The target was an NYN domain-containing protein from Puniceicoccales: MTDHLLIDGYNVLHAWPELRRQMKRSVDGARDNLIETVRVIRSVDGLRITLVFDGKGDKPEVEYPGDDNGFAVLFAPAGISADALIEQIVRKAKKPERCQVISRDNLVIESIRAAGGYGYTPDDLADWVRRCEERQTRTIMNQSKSNNKLWKDSNPWDGLES

The starting binder was a nanobody of 125 residues: EVQLVESGGGLVQPGGSLRLSCAASGVTFSDNIMGWFRQAPGKGREFVATHVSTSSGSRTNYADSVKGRFTISRDNAGNSVYLQMNSLRAEDTAVYYCLFKELVTSSGGLLFFYWGQGTQVTVSS

A model of the two together, with the target as the first chain:
């Protein structure tokens, strides 16, 4: 009965070889790719997603790509790491057992489990994304056969409007 | 690794036309999506058009702001996509990015999006 997925963004960017390679060209581009790659979980399974990065400001900043209130990109303020902010969110949650956290750091995973949430790795996230991609691809293939009007519901770029 | 090269941007007067091209290399599967976004200064990225190619056929989709003025097309080999932009307006000024995504993978892989470096389109009187 989990409904909130929290992701340490740089943990995943460094763990997935293709995104790590893309970061050498553009950190912003690799971050955007991560956003769109994990969005399939939002589209298929309907979970809230909070993707957390380190930031530079004196306050936390939040963006909602595609104006979807259920998909947040959160920038931690200077002096607070992304994993510290995630741990704080889970500890302050009314129902921490509804939270799933993605991290490379075993100590963070253990801390989340001690708080009552679930901790998983970037490889676990990749498996989850792959399962959702398989379901989404079946939908796109069927719509391509029958009706262009249905494309909007399966368009992976639906959330990229300004 | 998939690489995308855009071309065809430039300066044009309102009411004019441009044709953008994007060539993809490193494409493994014929079932894929190609398309275009744009980003104006100080704004987020905005969807423009997509072309979905599958073994069962193809489909296009357009943002409401460009319908009737822009046409996306794709060569028969499937590795290049074009955006014909007619009746250009000042608000079409942006960097235009080609996008690519596979719809299938070999086992174990994820379906990542790929972006090019962009091509500048400026509509100015």
């Amino acid at each position: 009965m989990t409904d909130h997925l929290l992701i340490d963004g740089y943990n995943v960017l460094h763990a997935w070889p293709e995104l790590r390679r893309q970061m050498k060209r553009s950190v912003d581009g690799a971050r955007d790719n991560l956003i769109e790659t994990v969005r399939v979980i939002r589209s298929v399974d309907g979970l809230r997603i909070t993707l957390v990065f380190d930031g530079k400001g004196d306050k936390p900043e939040v963006e909602y790509p595609g104006d979807d209130n259920g998909f947040a990109v959160l920038f931690a303020p200077a002096g607070i790491s992304a994993d510290a902010l995630i741990e704080q969110i889970v500890r302050k949650a009314k129902k921490p057992e509804r939270c799933q956290v993605i991290s490379r750091d075993n100590l963070v995973i253990e801390s989340i489990r001690a708080a009552g949430g679930y901790g998983y790795t970037p490889d676990d996230l990749a498996d989850w994304v792959r399962r959702c991609e398989e379901r989404q691809t079946r939908t796109i293939m069927n719509q391509s056969k029958s009706n262009n009007k249905l494309w909007k519901d399966s368009n992976p770029w639906d959330g990229l409007e300004s | 690794e998939v690489q995308l090269v855009e071309s065809g941007g430039g300066l044009v007067q309102p009411g004019g036309s441009l044709r953008l091209s994007c060539a993809a290399s490193g494409v493994t599967f014929s079932d894929n999506i190609m398309g275009w976004f744009r980003q104006a200064p100080g704004k987020g990225r905005e969807f423009v058009a997509t072309h979905v190619s599958t073994s069962s056929g193809s489909r296009t989709n357009y943002a409401d702001s460009v319908k009737g003025r822009f046409t996306i097309s794709r060569d028969n080999a499937g590795n290049s996509v074009y955006l014909q932009m007619n009746s250009l307006r000042a608000e079409d000024t942006a960097v235009y990015y080609c996008l690519f995504k596979e719809l299938v993978t070999s086992s174990g892989g994820l379906l990542f999006f790929y972006w090019g470096q962009g091509t500048q389109v400026t509509v100015s009187s």

The site was mostly helical. The binder's CDR3 loop laid Leu110 against target Trp16, Ala126, Val129 and Arg130, and Phe112 against target Trp16, Glu18, Leu19, Asn33 and Thr37. CDR2 reached target Met141 and Trp151, while several binder side chains gathered around target Trp157. Numbering is sequential along each chain and follows no antibody scheme. All structures and binding effects described here were computed, not measured.

The first design changed isoleucine 33 to leucine and tyrosine 114 to lysine. This mutant was predicted to bind far less avidly than the incumbent, the best design so far, here the starting nanobody. Binder Ile33 had rested on target Pro156 and Trp157, and binder Tyr114 on target Glu18. The mutant could not be placed reliably, and neither edit could be singled out.

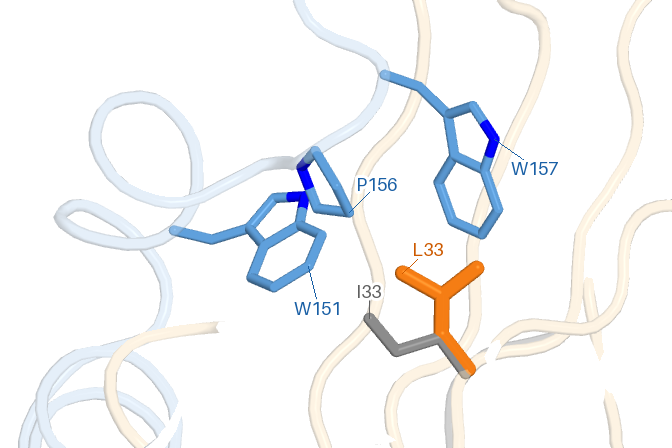
Isoleucine 33 to leucine, overlaid on the earlier pose, with the old side chain gray, the new one orange, and target Trp151, Pro156 and Trp157 blue. The close-ups each come from a single predicted structure, whose polar contacts are dashed; the text counts only contacts that most of the models share.

Changing lysine 101 to threonine, glycine 109 to tyrosine, leucine 110 to proline and leucine 111 to alanine gave a much weaker predicted binder. No dependable pose emerged. Proline may have cost Leu110's packing and distorted the neighbouring backbone, which had hydrogen-bonded to target Glu133, but the four CDR3 edits were not separated.

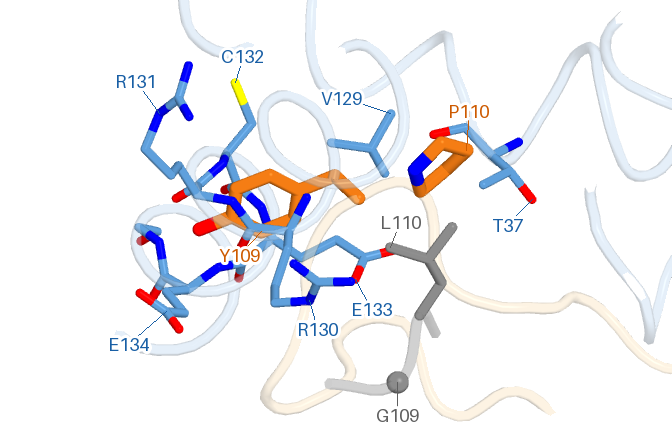
Leucine 110 to proline and glycine 109 to tyrosine, overlaid on the earlier pose near target Val129, Arg130 and Glu133.

Glycine 109 to aspartate was tried alone. What followed was severe impairment of computed binding. The glycine had only grazed target Arg130 and Glu133, yet the variant had no credible pose. The loop may have needed glycine's backbone freedom, or the new carboxylate may have been repelled by Glu133.

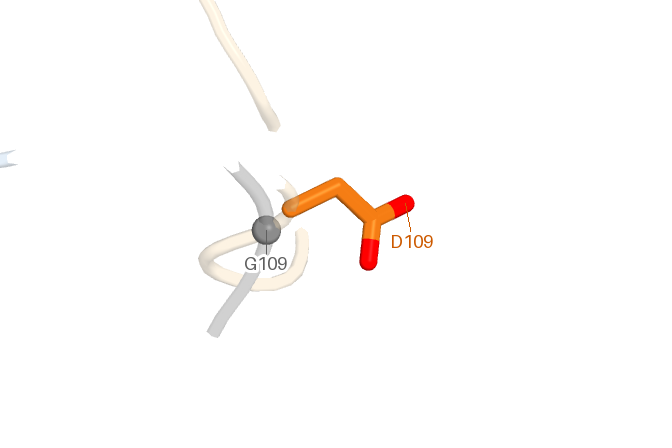
Glycine 109 to aspartate, with no target residue near enough to be drawn.

The mutant combining leucine 99 to phenylalanine with glycine 109 to glutamine was expected to bind far less avidly. Binder Leu99 had packed against target Trp157, and the new contacts could not be assigned with confidence. Glutamine is uncharged, so any harm at position 109 would point to shape or flexibility.

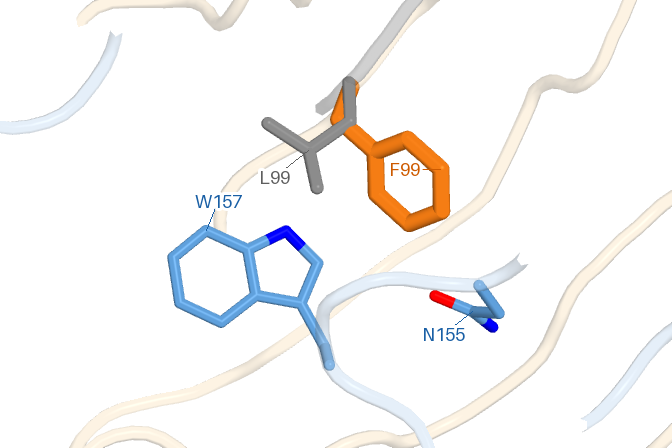
Leucine 99 to phenylalanine, beside target Asn155 and Trp157.

On its own, leucine 99 to phenylalanine made a weaker predicted binder. The ring only brushed target Trp157, and binder Arg45 lost its packing against target Asp32. The penalty was milder than that of the double edit, suggesting that replacing Gly109 had added damage of its own.

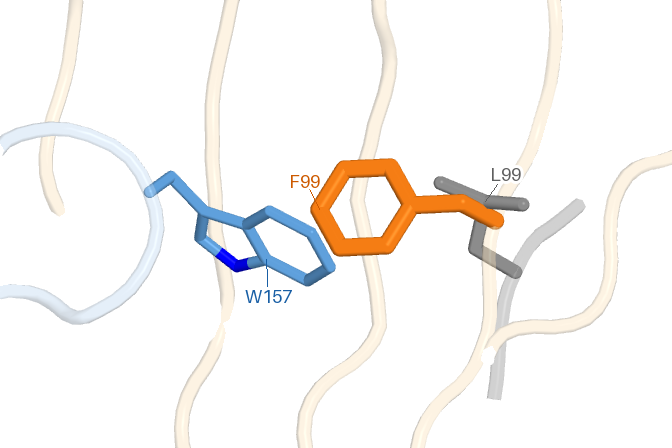
Leucine 99 to phenylalanine, beside target Trp157.

The next design changed arginine 59 to tyrosine, leucine 99 to isoleucine, leucine 110 to methionine and phenylalanine 112 to tyrosine. Modelled binding was impaired. In a shifted pose, binder Met110 kept leucine's partners, and Tyr59 and Thr54 gained contact with target Ser144. However, binder Ile99 left target Trp157, and binder Tyr112 retained only target Glu18 and Leu19. Its added hydroxyl may have fitted poorly where the plain ring had sat.

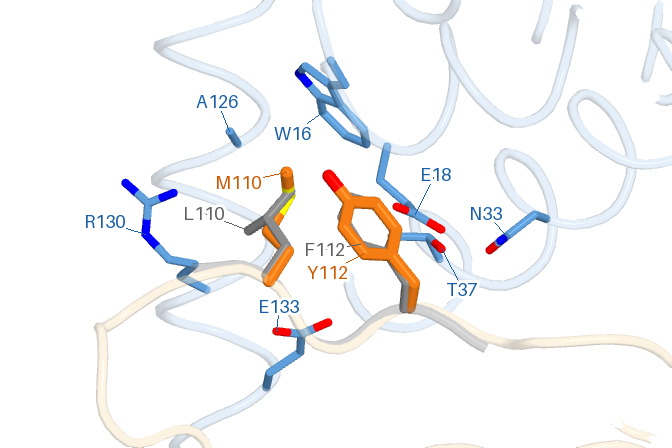
Leucine 110 to methionine and phenylalanine 112 to tyrosine, with target Trp16, Glu18, Asn33, Thr37 and Arg130.

The glycine 108 to serine mutant was predicted to bind much less avidly. Binder Gly108 had made a backbone hydrogen bond to target Arg130, and the mutant yielded no trustworthy pose. Serine has the same backbone groups but a narrower range of backbone angles, so it may have disfavoured the turn that presented them.

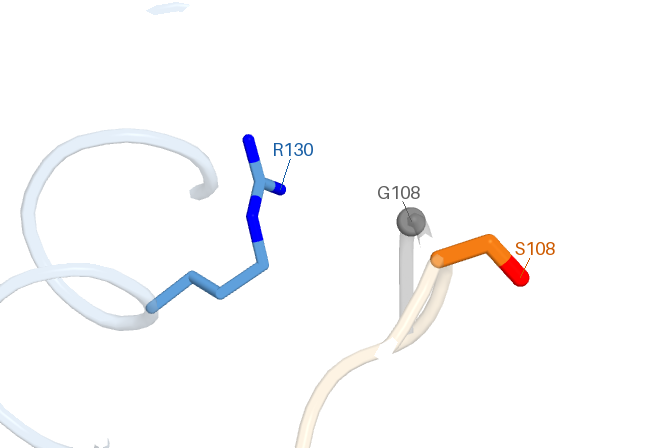
Glycine 108 to serine, beside target Arg130.

As a variant of the incumbent, arginine 59 to methionine was a stronger predicted binder, and it became the new incumbent. In CDR2, the arginine had lain against target Trp151, whereas methionine merely skimmed target Ile140. These contacts did not explain the gain, although a neutral side chain is generally less costly to withdraw from water.

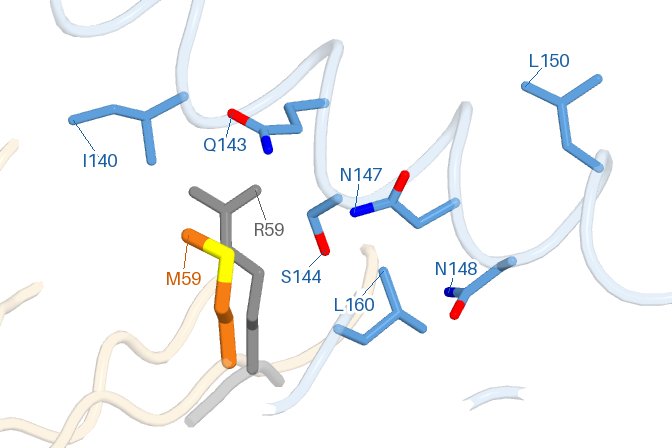
Arginine 59 to methionine, among target Ile140, Gln143, Ser144 and Asn147.

This incumbent was changed by glycine 57 to aspartate, leucine 110 to isoleucine, phenylalanine 112 to leucine and phenylalanine 113 to isoleucine. A large impairment of computed binding followed. The pose moved, and binder Leu112 held only target Glu18, while binder Tyr114 and Trp115 lost target Glu18 and Gln22, respectively. Binder Ile110 remained packed and Phe37 gained target Trp157, Leu160 and Glu161, but these contacts apparently could not compensate.

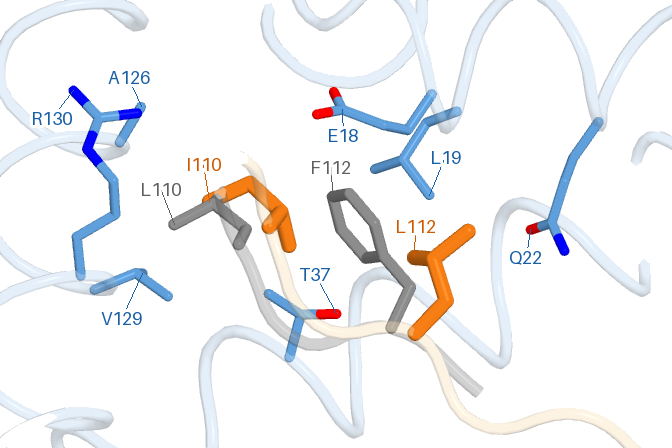
Leucine 110 to isoleucine and phenylalanine 112 to leucine, with target Glu18, Leu19, Thr37, Ala126 and Val129.

The mutant carrying serine 56 to tyrosine and lysine 101 to arginine was expected to bind more avidly, and both edits were kept. Binder Tyr56 preserved serine's contact with target Lys145 and added Ser144. Binder Lys101 had lacked a steady partner, but arginine hydrogen-bonded to target Gln136. Framework Phe37 also gained target Trp157, Leu160 and Glu161, while binder Trp115 left target Gln22. The broad ring, the longer hydrogen-bond donor or both could have helped.

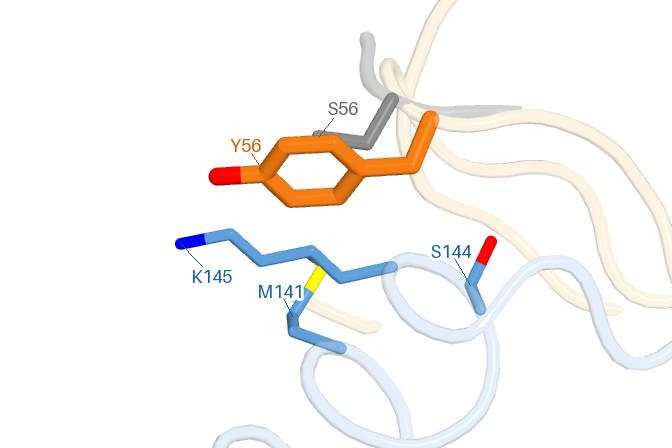
Serine 56 to tyrosine, beside target Met141, Ser144 and Lys145.

Valine 52 to alanine with phenylalanine 112 to lysine produced a weaker predicted binder than this new incumbent. Binder Ala52 lost valine's packing against target Trp151, and binder Lys112 made only glancing contact with target Glu18. The pose shifted, with new CDR2 backbone hydrogen bonds to target Asn147 and Asn148. Both edits removed hydrophobic surface, and a positive charge near Glu18 seemed no substitute.

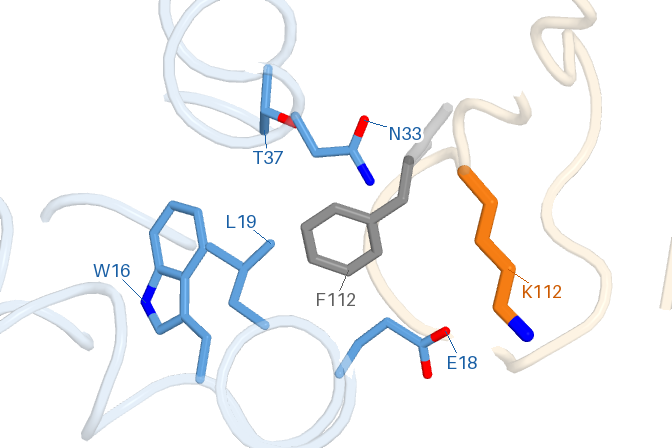
Phenylalanine 112 to lysine, among target Trp16, Glu18, Leu19, Asn33 and Thr37.

Another design changed leucine 99 to tyrosine, glutamate 102 to proline, serine 107 to aspartate and tyrosine 114 to threonine. Modelled binding was enhanced, and all four edits were carried forward. None of the new residues touched the target steadily, although Leu99 had packed against target Trp157 and Leu160, and Tyr114 had hydrogen-bonded to target Glu18. The binder instead settled differently: Phe37 moved to target Glu36, Arg45 packed against target Asp32, and Trp115 hydrogen-bonded to the backbone of target Gly29. The benefit may thus have been indirect, with an altered CDR3 seating the framework better.

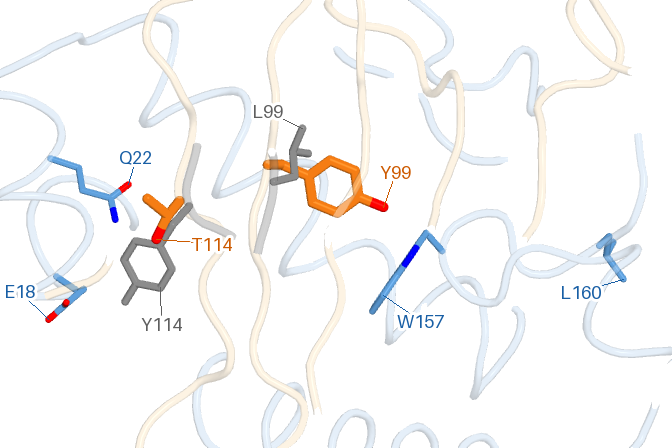
Leucine 99 to tyrosine and tyrosine 114 to threonine, with target Glu18, Gln22, Trp157 and Leu160.

The mutant with threonine 54 to histidine and leucine 110 to aspartate was predicted to bind far less avidly. Binder Thr54 had packed against target Met141 and hydrogen-bonded to Ser144, while binder Leu110 had occupied its largely nonpolar patch. No reliable pose was found. Burying a carboxylate there would probably be costly, though the bulkier histidine may have contributed.

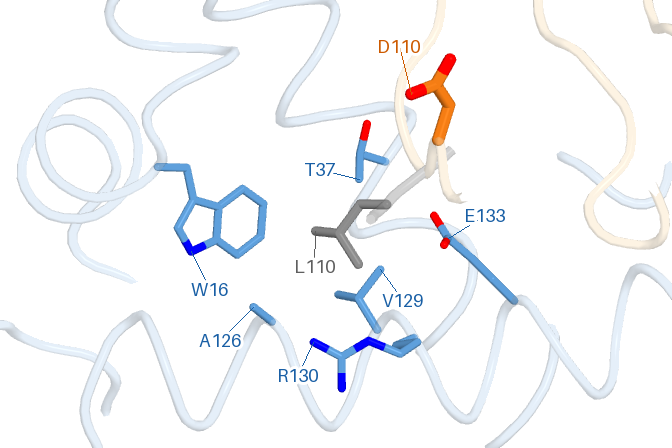
Leucine 110 to aspartate, overlaid on the earlier pose near target Trp16, Ala126, Val129 and Arg130.

Threonine 54 to tyrosine, serine 58 to glycine, leucine 110 to tyrosine and phenylalanine 112 to leucine together gave a much weaker computed binder. Ser58 had had no lasting target contact, but the other three binder residues had all been packed. The variant's placement was uncertain, so a mismatch of side-chain sizes remained only an inference.

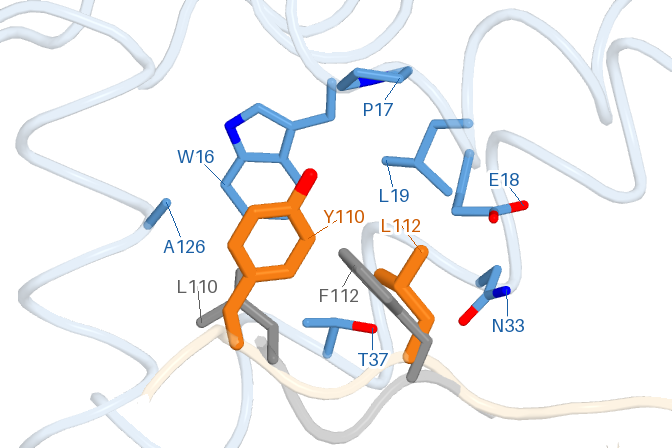
Leucine 110 to tyrosine and phenylalanine 112 to leucine, with target Trp16, Glu18, Leu19, Asn33 and Ala126.

The incumbent was changed by leucine 110 to arginine alone. Predicted binding was severely impaired. Arginine kept target Trp16 and Ala126 but lost Val129, Arg130 and Glu133, and as the pose shifted, binder Phe112 came away from target Leu19 and Asn33. A long cation probably suited neither the nonpolar patch nor the neighbouring target Arg130.

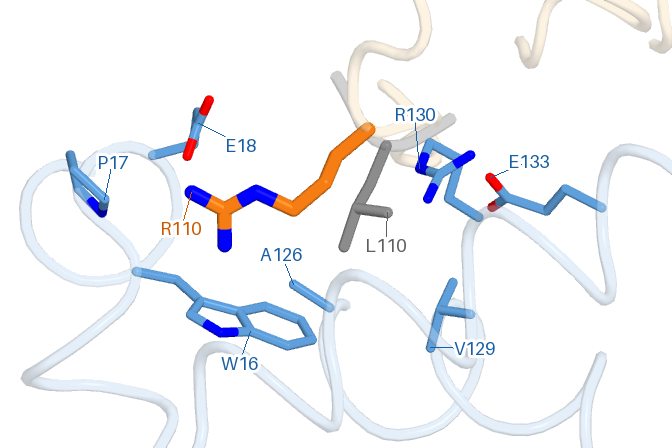
Leucine 110 to arginine, among target Trp16, Ala126, Val129, Arg130 and Glu133.

The best design overall was the twelfth, predicted to bind far better than the start: EVQLVESGGGLVQPGGSLRLSCAASGVTFSDNIMGWFRQAPGKGREFVATHVSTSYGSMTNYADSVKGRFTISRDNAGNSVYLQMNSLRAEDTAVYYCYFRPLVTSDGGLLFFTWGQGTQVTVSS

It had acquired Tyr56, Met59, Tyr99, Arg101, Pro102, Asp107 and Thr114. In its confidently modelled interface, Met59 now lay against target Gln143, Ser144 and Trp151, and binder Arg101 also reached target Trp157.

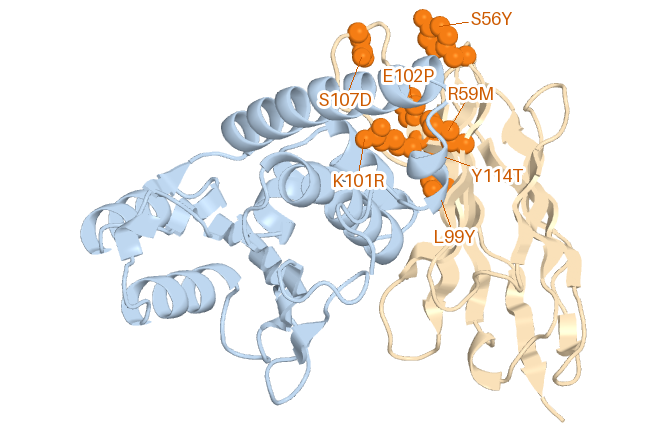
The final complex, with the target pale blue, the binder pale orange and the side chains that differ from the start as orange spheres.

Against this target, the predictions favoured a CDR3 anchored by leucine at 110 and phenylalanine at 112, both meeting target Trp16. Backbone hydrogen bonds from binder positions 103, 111 and 113 to target Thr137, Glu133 and Asn33 supported these anchors. Around them, the favoured binder had a small hydrogen-bonding residue at 54, an aromatic at 56, neutral methionine at 59 and arginine at 101, with framework Phe37, Arg45 and Trp115 along the target helix from Gly29 to Glu36. Direct contacts from binder positions 99 and 114 could be given up, at least in combination with other loop edits. The predictions argued against replacing binder Gly108 or Gly109, and against adding charge or changing shape at 110 and 112, although of the edits at those two anchors only arginine at 110 was tested alone.